Nanobody design against a DUF3052 family protein

The target was a DUF3052 family protein from Chloroflexota.

Target sequence: MQDNRDVLEKLQFSPNSCVLVVGAPDSYLELLSAKHPDLQVSTTVPEGSSQFDAVQIFVRNRMDVLELSPGAPAVLKKHGILWFSFPRETSGRETDINNKEGWEPLLTAGWASTLHVDLDDLWTCLKFEYRHD

Starting nanobody, numbered sequentially along the chain: EVQLLESGGGEVQPGGSLRLSCAASGFTFSSYSMSWYRQAPGKQREWVSVINIFGQILYAESVKGRFTISRDNAKNTLYLQMSSLRAEDTAVYYCAKRGLDDRGQPGPYWGQGTLVTVKP

All structures and binding outcomes described here were predicted by computation, and none was measured in a laboratory.

The first mutant changed F to H at position 54, in the binder's CDR2, and ranked far worse than the starting design, which remained the baseline. F54 had rested against target residues L20, V45, L68 and G71, whereas the histidine version could not be placed reliably on the target. This patch is hydrophobic, so a smaller, polar ring probably paid a price for leaving water without finding a hydrogen-bond partner.

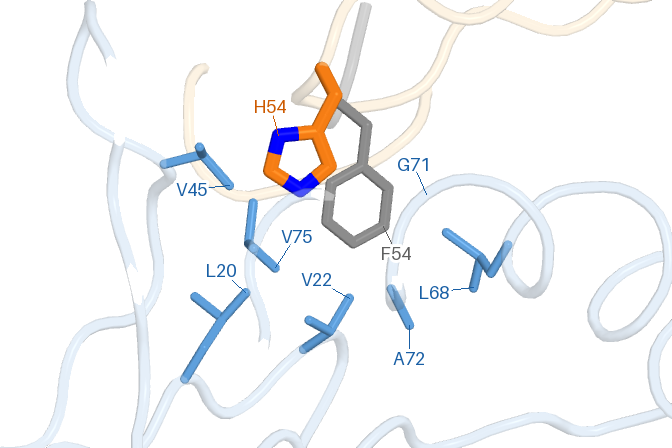
F to H at position 54, overlaid on the earlier pose, with the old side chain in gray, the new one in orange and target residues including L20, V45 and L68 in blue. Throughout, dashed lines are the polar contacts of just the one model drawn; the text goes by what most predictions agree on, which may be fewer bonds.

Changing S to Y at position 33, in CDR1, was predicted to impair binding severely. The serine had formed a hydrogen bond with target E67, and with tyrosine no dependable complex emerged. Both side chains carry a hydroxyl, but tyrosine holds it at the far end of a bulky ring, which likely did not fit where the serine sat.

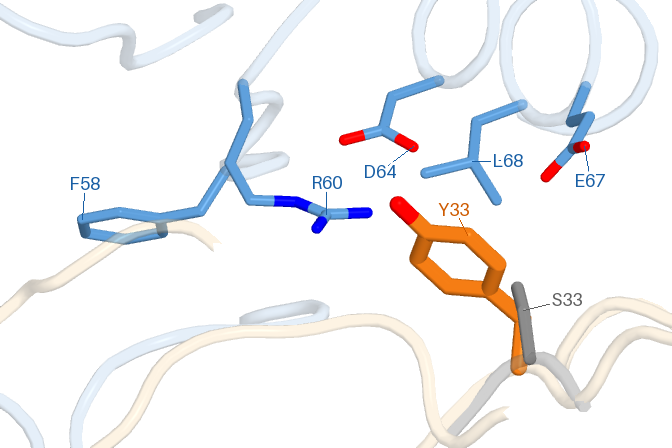
S to Y at position 33, with target F58, R60, D64, E67 and L68.

The mutation of R to Q at position 98, in CDR3, left the ranking about the same and was not kept. R98 had formed salt bridges with target D64 and E67 while lying close to the positive charge of target R60. Glutamine gave up the salt bridges and hydrogen-bonded to R60 instead. Binder L100 also lost contact with target P25, and binder P106 with target R93. Replacing a repulsion with a hydrogen bond may have roughly offset these losses.

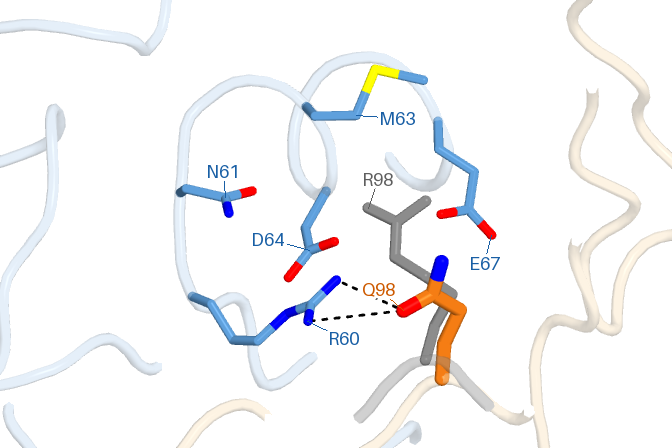
R to Q at position 98, with target residues including R60, D64 and E67.

A change of G to V at position 107, in CDR3, came out ahead in the prediction and became the baseline. The glycine had only grazed target R60, and the valine made no consistent target contact. Elsewhere, binder F54, Q56 and R98 gained packing against target I57, G71 and R60 respectively, while binder P106 lost its contact with target R93. The valine's own contacts did not explain the gain. A branched residue restricts the backbone much more than glycine does, so it may have acted through the shape of the loop.

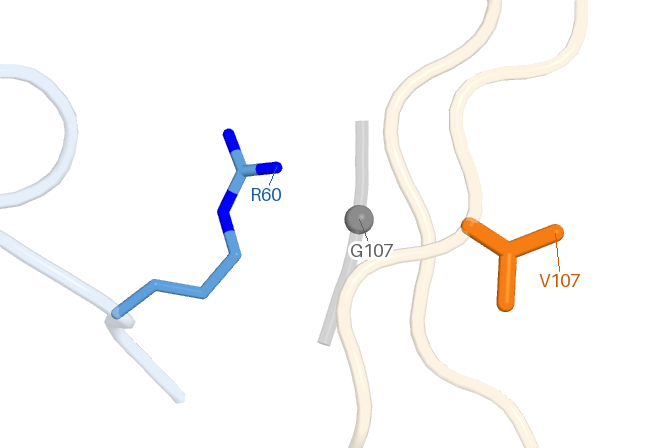
G to V at position 107, with target R60.

With N to R at position 52, in CDR2, predicted affinity decreased sharply. N52 had hydrogen-bonded to the backbone of target E67 and lain against both E67 and L68. The arginine mutant had no trustworthy binding position. Although a positive charge might seem to suit a nearby glutamate, a bond to the backbone depends on close geometry, and arginine was probably too long for the space.

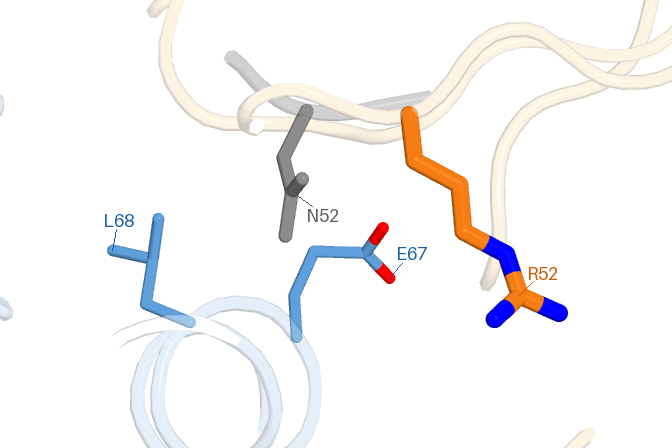
N to R at position 52, with target E67 and L68.

The mutant with D to H at position 102, in CDR3, ranked far worse than the baseline. D102 had sat near the like charge of target D26, with its backbone hydrogen-bonded to target S27. Histidine removed the repulsion but kept no stable contact. Binder S33 also lost its hydrogen bond to target E67, and binder N52 its packing against target E67 and L68. New hydrogen bonds, from binder N52 to the backbone of target P70 and from the backbone of binder R103 to target R93, apparently did not make up for this wider disturbance.

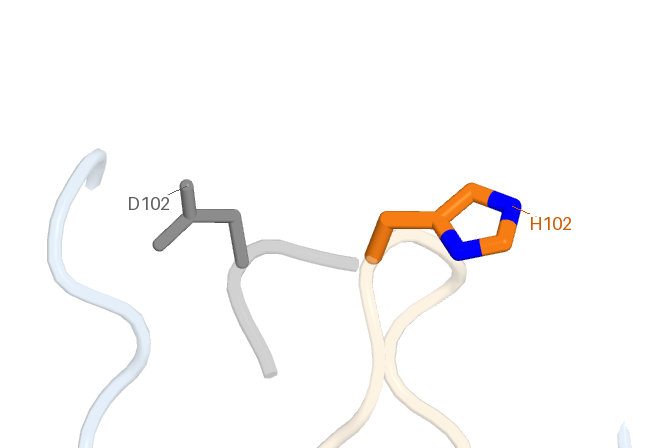
D to H at position 102, with the earlier binder overlaid on the new pose and no target residue near enough to draw.

Mutating S to N at position 31, in CDR1, came out far behind in the prediction. S31 had nestled against target T43, hydrogen-bonding to both its side chain and its backbone. With asparagine, the arrangement of the complex was uncertain. An amide can also form hydrogen bonds, but it probably could not reproduce the short reach of the serine hydroxyl.

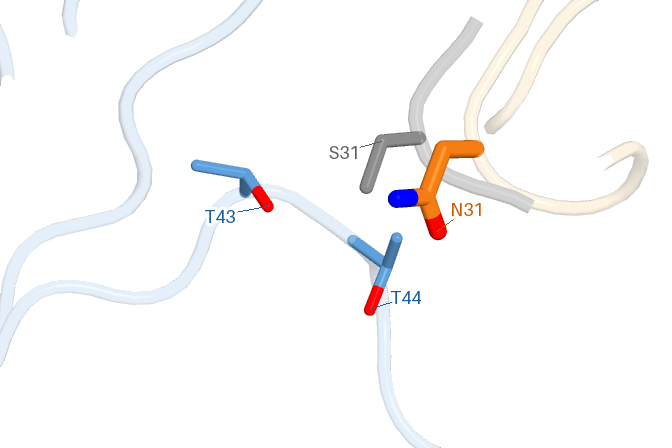
S to N at position 31, with target T43 and T44.

The change of F to L at position 54 was predicted to impair binding. In the baseline, this CDR2 ring lay among target L20, V45, I57, L68, G71 and V75. The mutant adopted a different pose, in which the leucine touched target P70 instead. Hydrophobic character alone therefore seemed insufficient, and the pocket appeared to favor the size and flat shape of phenylalanine.

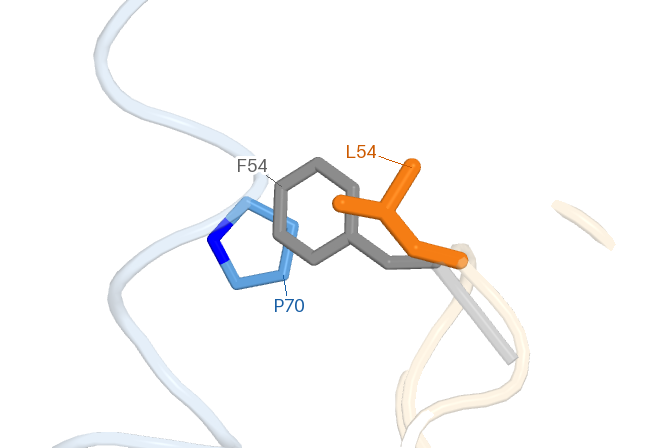
F to L at position 54, with target P70 and the earlier binder overlaid on the new pose.

With P to S at position 106, in CDR3, predicted affinity was essentially unchanged, and the baseline kept its proline. P106 had leaned against target R60. Serine preserved that contact and added a hydrogen bond to target D64 and another from its backbone to target N61. Such bonds replace ones that both partners already make with water, which may be why they brought no net benefit.

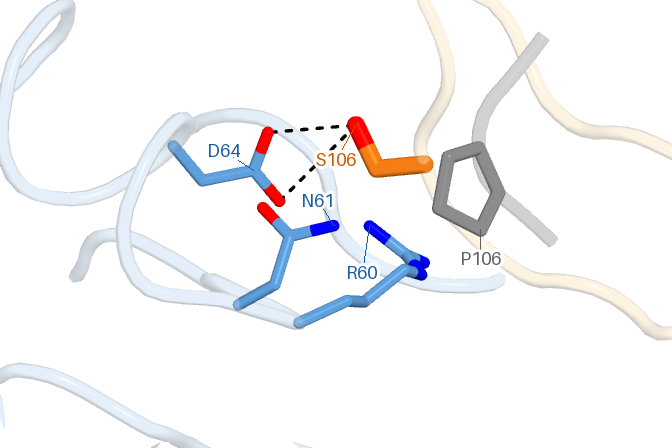
P to S at position 106, with target R60, N61 and D64 and the earlier binder overlaid on the new pose.

The mutant carrying D to E at position 102 ranked worse than the baseline. The aspartate had lain near target D26 and made a backbone hydrogen bond to target S27, whereas glutamate only brushed S27. Since the charge was the same, the extra length of the side chain may have unsettled the way this part of CDR3 met the target.

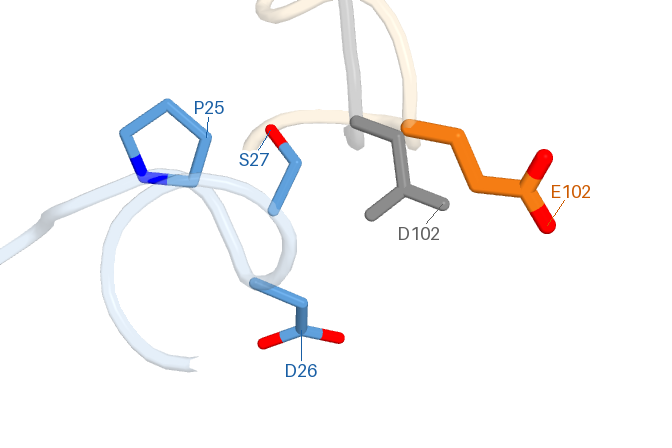
D to E at position 102, with target P25, D26 and S27.

The mutation of R to D at position 98 was predicted to improve binding, and it joined V107 in the baseline. The CDR3 arginine had bridged to target D64 and E67 while pressing against the like-charged target R60. Aspartate exchanged those contacts for a salt bridge with R60, and the close approach between binder D102 and target D26 also disappeared. Together with the neutral result for glutamine, this suggested that a hydrogen bond to R60 could cover the loss of the old salt bridges, while an opposite charge gave a net gain.

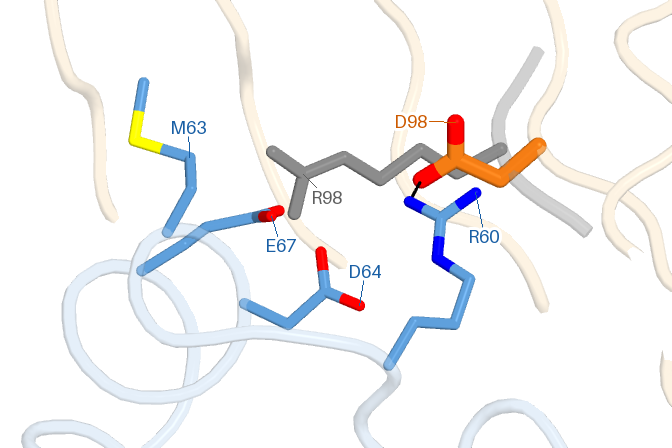
R to D at position 98, with target R60, M63, D64 and E67.

With P to W at position 106, predicted affinity increased, and the tryptophan was carried forward alongside D98 and V107. In the preceding baseline the proline had made only glancing contact with target R60, whereas tryptophan lay against it. A broad aromatic ring suits both the flat charged end and the hydrocarbon stem of arginine, which plausibly let it complement the salt bridge from binder D98.

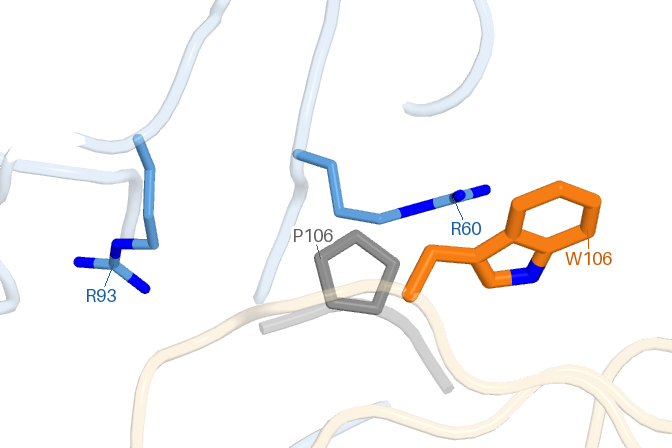
P to W at position 106, with target R60 and R93.

Changing S to T at position 30, in CDR1, came out level in the prediction and was not adopted. The serine had only skimmed target T43 and T44. Threonine made firmer contact with T44, but the neighboring binder S31 lost its hydrogen bond to the backbone of target T43. The gain and the loss may have cancelled.

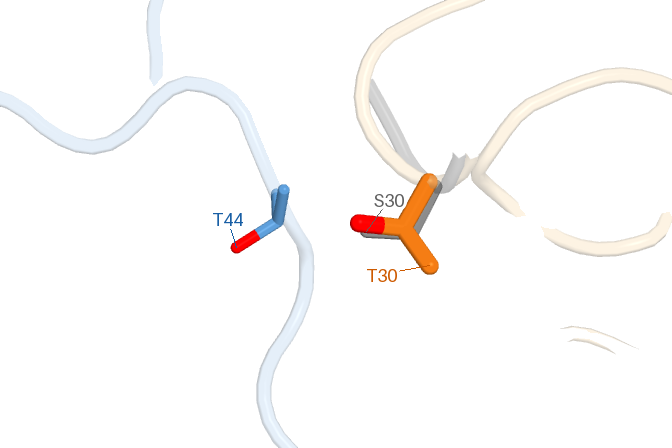
S to T at position 30, with target T44.

The mutation of D to S at position 102 came out behind in the prediction. In this baseline the aspartate rested against target S27, while serine made only faint contact with target S27 and L122. Histidine, glutamate and serine had thus all fared worse than aspartate. Its modest contacts did not fully explain that preference, and it may also have helped to hold CDR3 in shape.

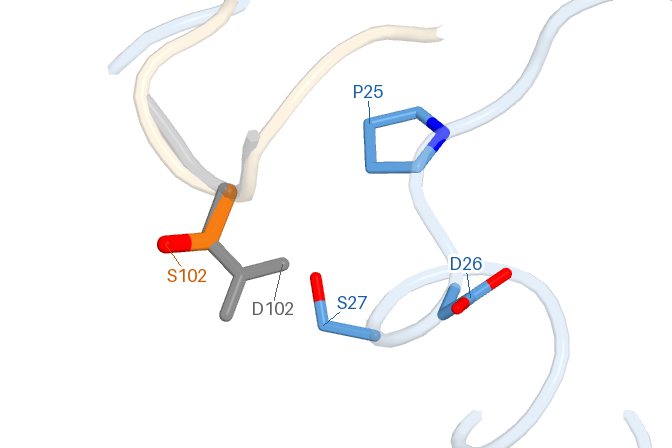
D to S at position 102, with target P25, D26 and S27.

A change of F to A at position 54 was predicted to impair binding greatly. It removed the ring that had sat among target L20, V45, I57, L68, G71 and V75, and the mutant could not be positioned with any certainty. A lone methyl group would leave most of that pocket empty. Like the histidine and leucine results, this pointed to F54 as an anchor of the interface.

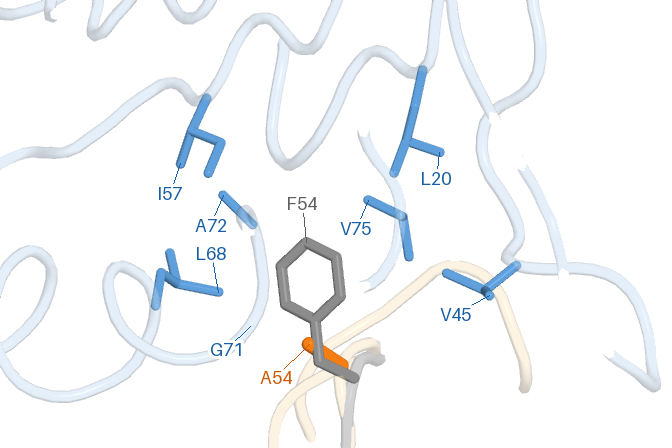
F to A at position 54, overlaid on the earlier pose, with target residues including L20, V45, I57, L68 and V75.

With S to D at position 33, predicted affinity decreased steeply. The serine's hydrogen bond to target E67 gave way to two negative charges close together, and binder Q56 lost its packing against target G71. An ionized aspartate side chain cannot donate a hydrogen bond and probably repelled the glutamate. Taken with the tyrosine result, this suggested that the site called for a small, uncharged donor.

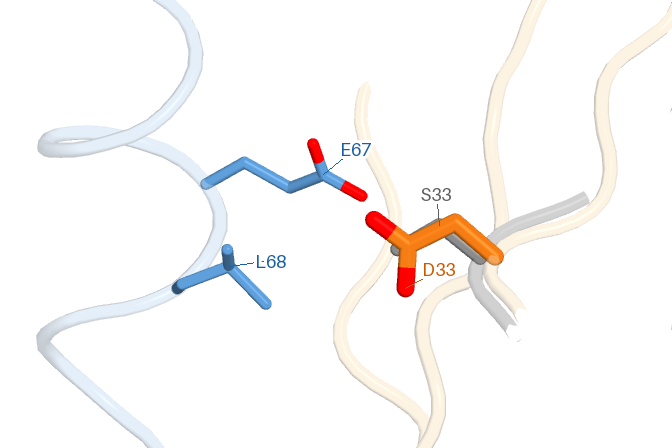
S to D at position 33, with target E67 and L68.

The mutant with W to L at position 106 ranked worse, so the tryptophan stayed. Both side chains lay against target R60, and the contacts alone did not account for the difference. Leucine offers less surface and no aromatic face, which may have made it a poorer partner for arginine.

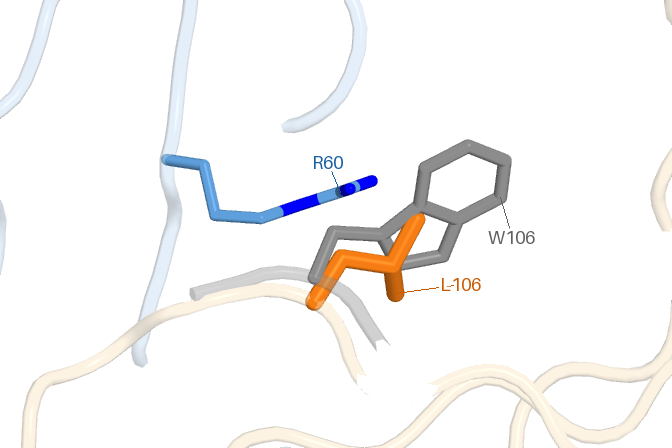
W to L at position 106, with target R60.

The best design overall combined G to V at position 107, R to D at position 98 and P to W at position 106, all in CDR3. It ranked far better than the starting nanobody, and its interface was predicted with confidence.

Final sequence: EVQLLESGGGEVQPGGSLRLSCAASGFTFSSYSMSWYRQAPGKQREWVSVINIFGQILYAESVKGRFTISRDNAKNTLYLQMSSLRAEDTAVYYCAKDGLDDRGQWVPYWGQGTLVTVKP

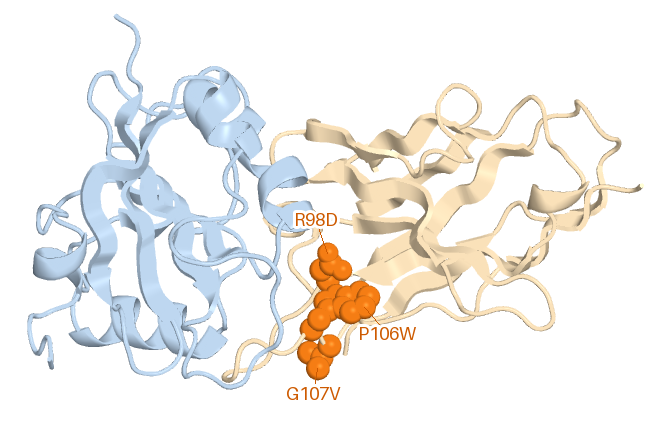
The whole final complex, with the target in pale blue, the binder in pale orange and the side chains that differ from the start as orange spheres.

Against this target, the predictions favored keeping phenylalanine at binder position 54, in the hydrophobic pocket around target L20, V45 and L68. They also favored short, uncharged hydrogen-bonding residues, with binder S31 meeting target T43, and binder S33 and N52 meeting the side chain and backbone of target E67. Binder W47, V50, I53, Q56, L58 and L100 supplied further packing, although their preferences were not tested. In CDR3, the predictions preferred an aspartate at 98 and a large aromatic side chain at 106 to partner target R60, along with valine over glycine at 107 and the original aspartate at 102. They argued against smaller or more polar residues at 54, longer ones at 31 and 52, bulk or negative charge at 33, and even a conservative replacement at 102.